# Reshaping a nanobody against a Vibrio ASCH domain-containing protein

The target is an ASCH domain-containing protein from Vibrio, possibly just one domain of it. The site spans a largely nonpolar helical surface and neighbouring strands and loops that mix nonpolar, polar and acidic side chains.

Target sequence: MAQFDYKKITKKTKKLIRAAGAQFTVERNGRKRRGYMVMDGVEKGWRDDHLTETETATCICDIEVLQGDVLSFTKLRVEYRVVDSSPEQPNGEPIYWNVSISR

Starting nanobody: QLQLVESGGGLVQPGGSLRLSCEASGFTVSLYIMYWYRQAPGKQRELVAFIIVFDLSYYADSVKGRFTISRDNAKNTVYLQMNSLRPEDTAIYYCAKDDLSPSTPSFYWGKGTPVTVSS

Backbone model:
């Protein structure tokens, strides 16, 4: 008997991410998926050539995304690339994903 | 580099209160699940409470109603307010974050802060 109801926790957490987040789409192997992402601010920097400005953000989202995915935020009219994605999974099953994105 | 530093433990009489702090550096606590675990001598480390995004908090049955996990994002610090302490709460309390290595998940642990509840 688990003393934490991880199914209920997951359901509530994903509902809040969807309510607070920006909708994006991602396509992999011809399959298009929709998710929601909450960004914790945008950090600007420079590429290795020191001539091109970059934007990075640390985010949470309700679906699995993988390094290299391109996330299309149609309402924001931007695309970001996933730099890193890691699940938050206290019981071994993901509740949400922490994601670093860049453009 | 990640660092978790617990403080606030000590000796307290039954029925007393303590507030534990966990100051984090190298990451932002608001985006991650932050955990309090405890380990009594000769026992396995057990999950006491955790806090996730949107300040949703969850508690082991043995502490529910007595302990409160919270965080202050401006200070990048997680707290465990422990009220109505009992001798069975005696343990070393650890702050933790899941290390999200894709090959072998493991927790990143603080040094621990000892709590003794005794007359």

All structures and effects on binding described here come from computation, not experiment. Residues are numbered sequentially along each chain, without an antibody numbering scheme. Each mutant is built on and compared with the template, the best design so far, which at first is the starting nanobody. Replacements are always in the binder.

## 1. What do Leu31His and Phe54Met do together?

The mutant is predicted to bind worse. In the template, binder Leu31 in CDR1 rests against target Asp40, Thr58 and Ile60, while binder Phe54 in CDR2 meets target Leu16, Ile17 and Ile60. A polar histidine and a flexible methionine may fit less well, but the mutant has no reliable modelled position to confirm this.

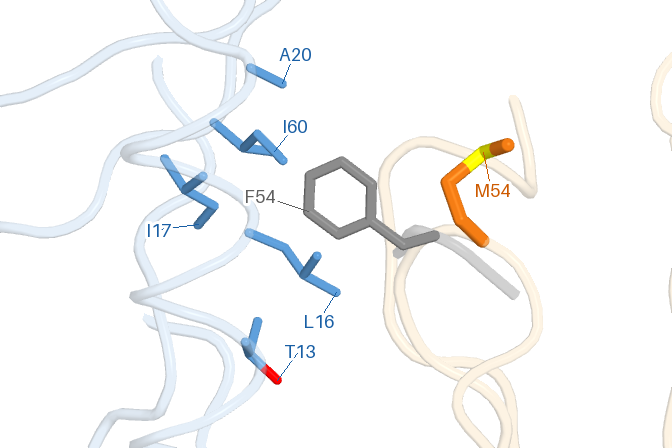
Phe54Met, overlaid on the template's pose, with the old side chain in gray, the new in orange and target residues including Leu16, Ile17 and Ile60 in blue. Dashes in these pictures mark polar contacts in a single prediction; the text goes by what most predictions agree on, which may be fewer bonds.

## 2. How does Tyr58Arg with Leu100Val fare?

Predicted binding is far worse, and no dependable complex emerges. Binder Tyr58 lies against target Phe4 and Ile9, and binder Leu100 in CDR3 against target Pro87. A charge probably suits the first patch poorly, though the shorter valine may also contribute.

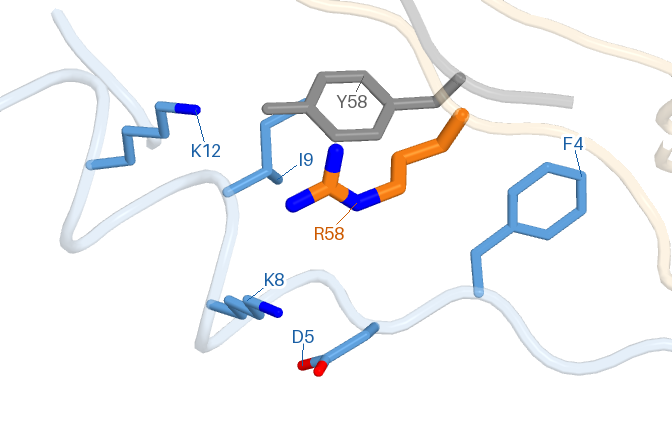
Tyr58Arg beside target Phe4, Lys8, Ile9 and Lys12.

## 3. What happens with Ile52Pro?

This single replacement is predicted to bind far worse. Binder Ile52 normally touches target Thr13, and the mutant cannot be placed with confidence. Proline restricts the backbone and lacks an amide hydrogen, so it may distort CDR2.

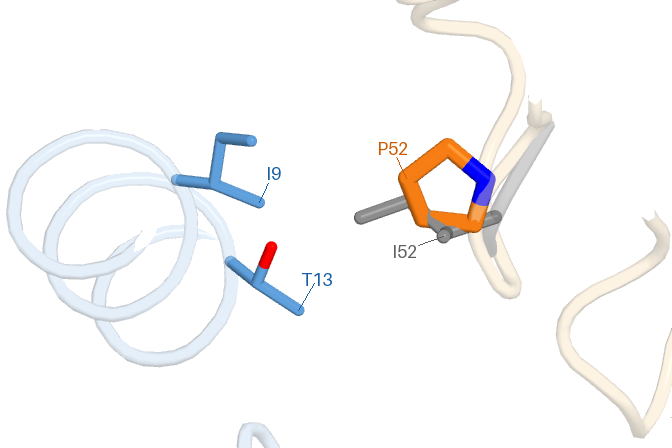
Ile52Pro, overlaid on the template's pose, near target Ile9 and Thr13.

## 4. What about Phe54Asp with Leu100Thr?

The pair makes predicted binding far worse and leaves the binder's position uncertain. Aspartate would bring a charge to target Leu16, Ile17 and Ile60, which cannot repay the cost of shedding its water. That is a plausible cause, but it cannot be separated from the threonine near target Pro87.

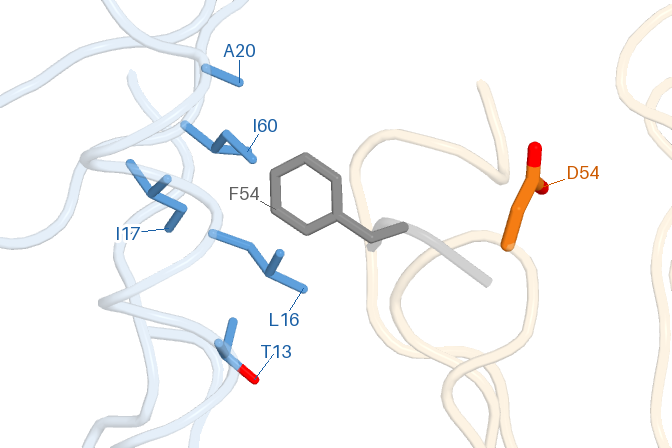
Phe54Asp, overlaid on the template's pose, with target Leu16, Ile17 and Ile60.

## 5. What does Tyr32Arg do?

It is predicted to bind far better and becomes the template. Binder Tyr32 only leans on target Asn98. Arginine keeps that contact, adds a hydrogen bond to it and forms a salt bridge with target Glu88, so its reach and positive charge probably explain the gain.

Elsewhere, binder Ser30 now hydrogen-bonds to target Asp40, binder Leu31 reaches target Cys59, and binder Asp98 hydrogen-bonds to the backbone of target Gln89.

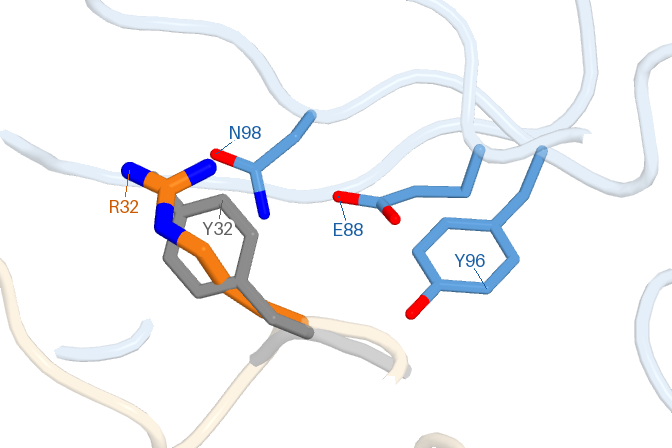
Tyr32Arg with target Glu88, Tyr96 and Asn98.

## 6. How does Ile33Val compare?

Predicted binding is about the same, so the template keeps isoleucine. Valine preserves the backbone hydrogen bond to target Glu88 and the packing against target Glu88 and Tyr96. It gives up target Pro90, and binder Leu56 parts from target Leu16, apparently at little cost.

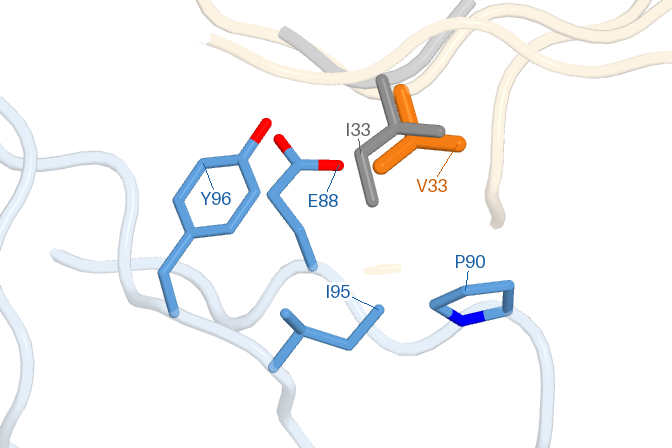
Ile33Val among target Glu88, Pro90 and Tyr96.

## 7. What follows from Val53Thr?

The mutant is predicted to bind far worse. Both side chains sit against target Ile60 and Tyr96, so the contacts alone do not explain it. Threonine is shaped much like valine, which suggests that the cost lies in placing a hydroxyl in nonpolar surroundings.

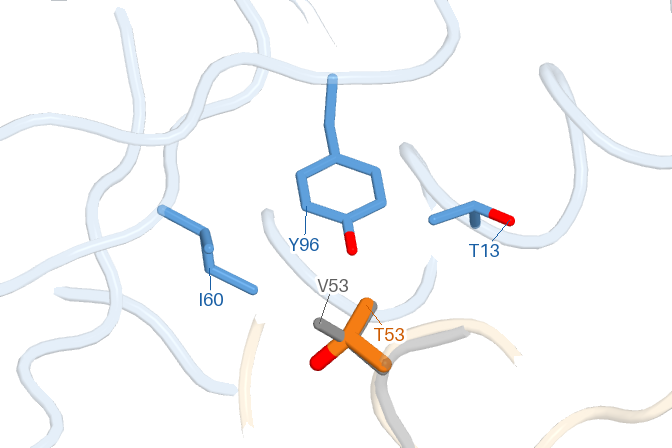
Val53Thr next to target Thr13, Ile60 and Tyr96.

## 8. What comes of Leu100Asp with Pro102Ala?

Together they are predicted to bind better, and both join Arg32 in the template. Binder Leu100 by now only grazes target Ser86, whereas aspartate settles against it. Binder Pro102 brushes target Ser85 and Ser86, and alanine makes no lasting contact.

Binder Pro105 also gains contact with target Gln89 and Gly92. CDR3 may be seating itself differently, but neither replacement can take the credit alone.

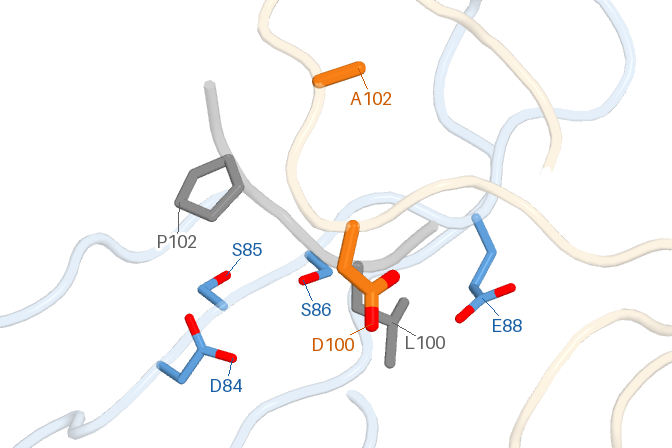
Leu100Asp and Pro102Ala near target Asp84, Ser85, Ser86 and Glu88.

## 9. How do Ser30Lys and Ile52Pro act together?

Binding is predicted to be far worse. Binder Lys30 trades serine's hydrogen bond with target Asp40 for a salt bridge, while binder Pro52 loses target Thr13 and only skims target Tyr96. Proline is the likelier cause, given its effect alone in mutant 3.

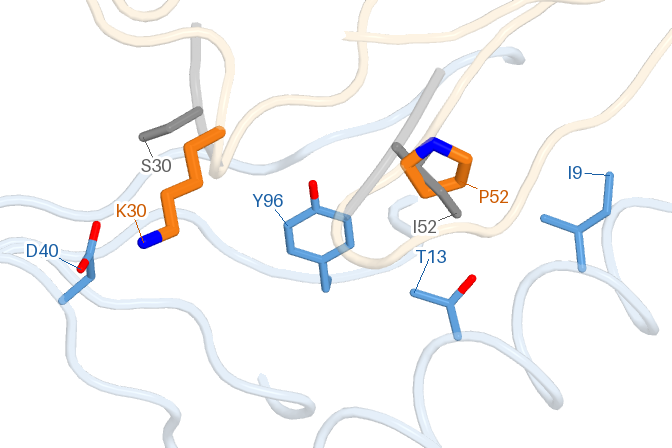
Ser30Lys and Ile52Pro with target Thr13, Asp40 and Tyr96.

## 10. What is the effect of Val29Ile with Val53Ala?

Predicted binding hardly changes, and the template stays. Binder position 29 has no stable target contact with either side chain. Binder Ala53 loses target Ile60 but stays against target Tyr96 and gains a backbone hydrogen bond to it. Binder Leu31 loses its contact with target Thr58 and its backbone hydrogen bond to target Asn98, so gains and losses may cancel.

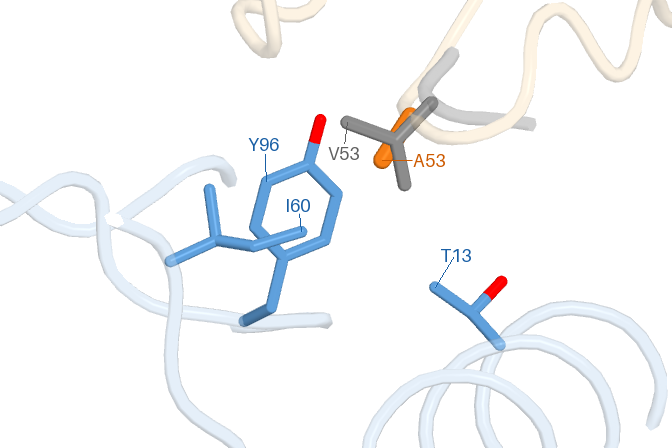
Val53Ala beside target Thr13, Ile60 and Tyr96.

## 11. Where does Phe50Ser lead?

This mutant is predicted to bind far worse, with no trustworthy arrangement of the complex. In the template, the ring of binder Phe50 spans target Phe4, Tyr6 and Pro90. Serine is probably too small and polar to fill that space.

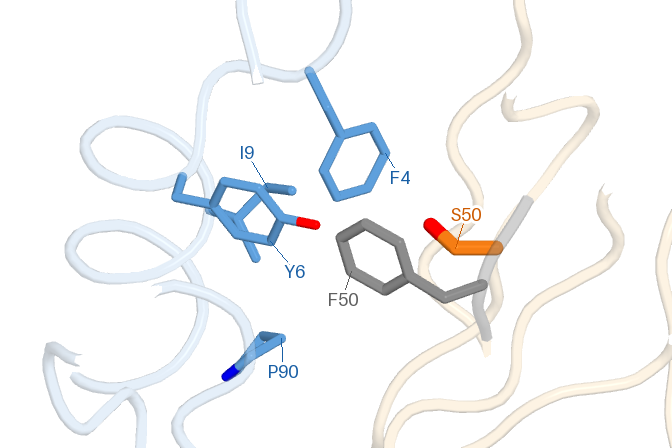
Phe50Ser with target Phe4, Tyr6, Ile9 and Pro90.

## 12. What if Ser30Lys is paired with Val53Ala?

The pair is predicted to bind about as well as the template and is not kept. Binder Lys30 again forms a salt bridge with target Asp40, and binder Ala53 a backbone hydrogen bond to target Tyr96. Binder Leu31 loses its packing against target Thr58 and Cys59 and its backbone bond to target Asn98. Lysine's tolerance here points further to proline as the problem in mutant 9.

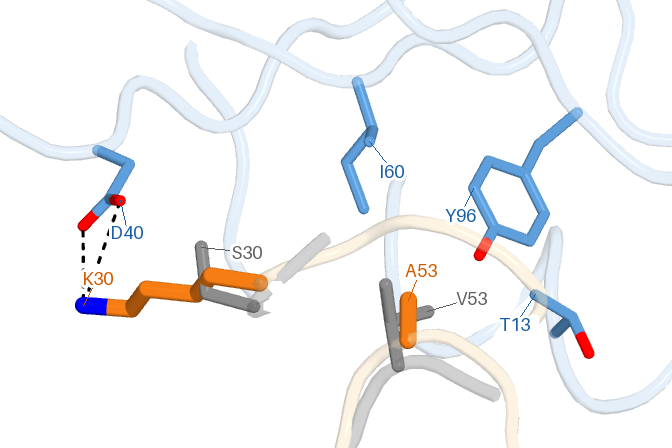
Val53Ala and Ser30Lys near target Asp40, Ile60 and Tyr96.

## 13. How does Asp98Tyr turn out?

Predicted binding gets worse. Binder Asp98 sits close to the like charge of target Glu88, but it also hydrogen-bonds to the backbone of target Gln89. Tyrosine removes the charge and still bonds to that glutamine. However, binder Ile33 loses its backbone bond to target Glu88, and binder Pro105 leaves target Gln89 and Gly92, perhaps because the bulky ring displaces its neighbours.

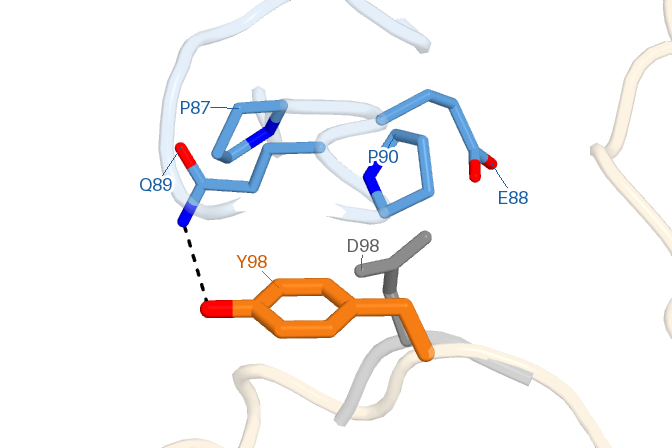
Asp98Tyr alongside target Pro87, Glu88, Gln89 and Pro90.

## 14. What do Leu56Tyr and Tyr58Phe bring?

With both, the nanobody is predicted to bind worse. Binder position 56 still meets target Lys12 and Leu16, and position 58 still meets target Phe4 and Ile9, so the direct contacts give no explanation.

Shifts elsewhere may matter. Binder Phe50 gains target Ile9, binder Phe54 moves from target Ile17 to Ala20 and Val38, and binder Leu31 loses target Thr58 and its backbone bond to target Asn98.

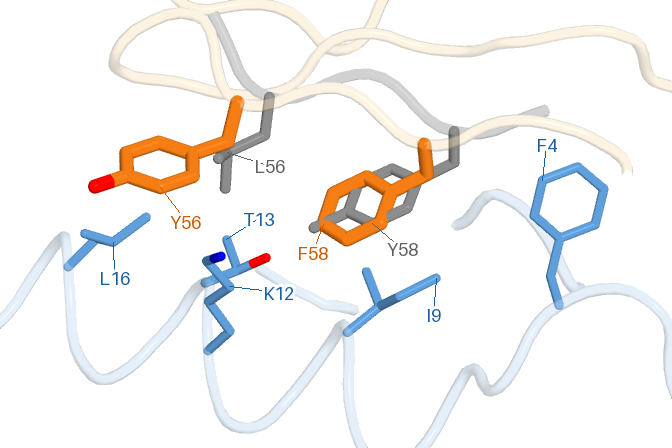
Tyr58Phe and Leu56Tyr with target Phe4, Ile9, Lys12 and Leu16.

## 15. How about Leu31Val with Phe54Leu?

The result is far worse predicted binding. Binder Val31 loses target Asp40 and touches target Asn98 without the former backbone bond. Binder Leu54 keeps target Leu16 and Ile17 and adds target Ile60.

Despite some new packing elsewhere, binder Phe50, Asp61 and Asp100 lose their links to target Tyr6, Gln3 and Ser86, respectively. The smaller side chains may shift the whole binder, though their separate roles are unknown.

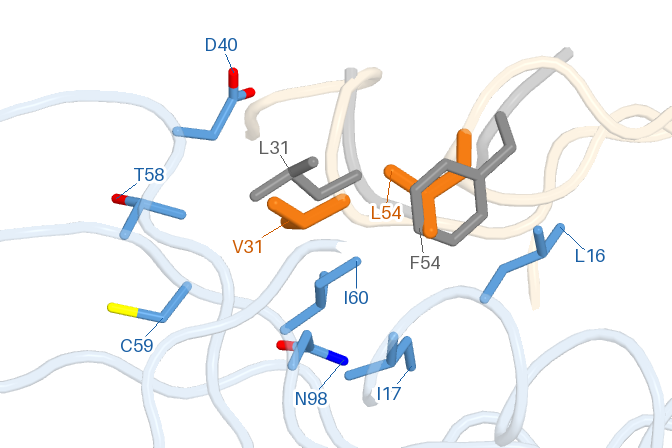
Leu31Val and Phe54Leu among target Leu16, Ile17, Asp40, Ile60 and Asn98.

## 16. What results from Asp100Gly?

Predicted binding is essentially unchanged, so aspartate stays. Binder Gly100 only brushes target Ser86 and Pro87. Meanwhile, binder Ser101 gains a backbone hydrogen bond to target Gln89, and binder Asp98 is no longer close to target Glu88, which may offset the lost packing.

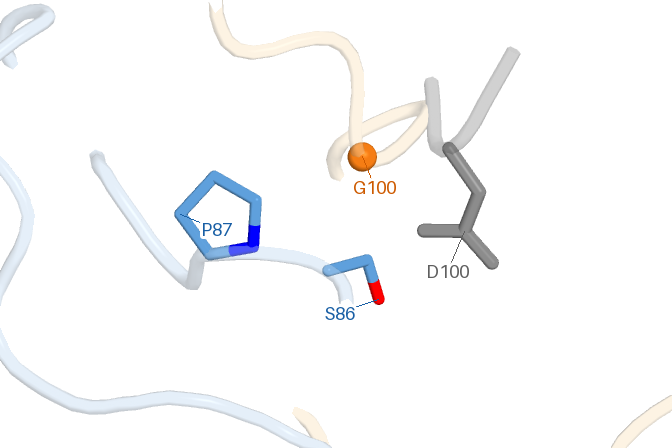
Asp100Gly beside target Ser86 and Pro87.

## What does this target want from a binder?

The best design is mutant 8, carrying Tyr32Arg, Leu100Asp and Pro102Ala. It is predicted to bind far better than the starting nanobody, with a confidently modelled interface.

Final sequence: QLQLVESGGGLVQPGGSLRLSCEASGFTVSLRIMYWYRQAPGKQRELVAFIIVFDLSYYADSVKGRFTISRDNAKNTVYLQMNSLRPEDTAIYYCAKDDDSASTPSFYWGKGTPVTVSS

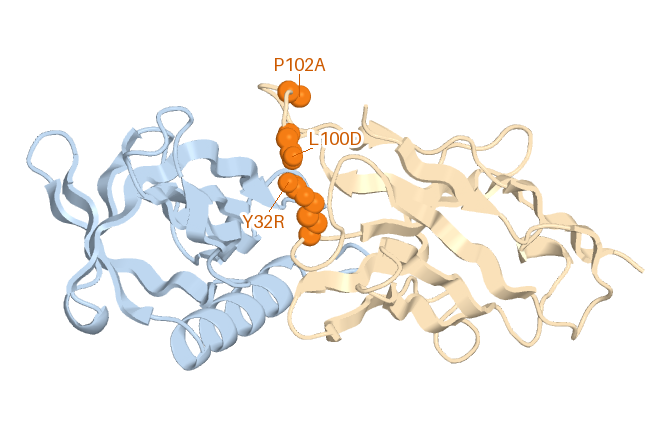
The final complex, with the target in pale blue, the binder in pale orange and side chains that differ from the start as orange spheres.

The predictions favor arginine at binder position 32, paired with target Glu88, as the clearest single gain. Around it, they favor leucine at 31 and isoleucine or valine at 33, whose backbone hydrogen bonds tie CDR1 to the target's strands.

In CDR2, they favor a largely nonpolar face: phenylalanine at 50 and 54, isoleucine at 52, leucine at 56 and tyrosine at 58. Binder position 53 suits a small nonpolar residue, valine or alanine. The evidence for positions 31, 54, 56 and 58 comes only from paired replacements.

In CDR3, they favor aspartate over tyrosine at 98, and aspartate or glycine at 100 alongside alanine at 102. They argue most clearly against serine at 50, proline at 52 and threonine at 53, and more tentatively against charges at 54 or 58, where the binder faces nonpolar parts of the target.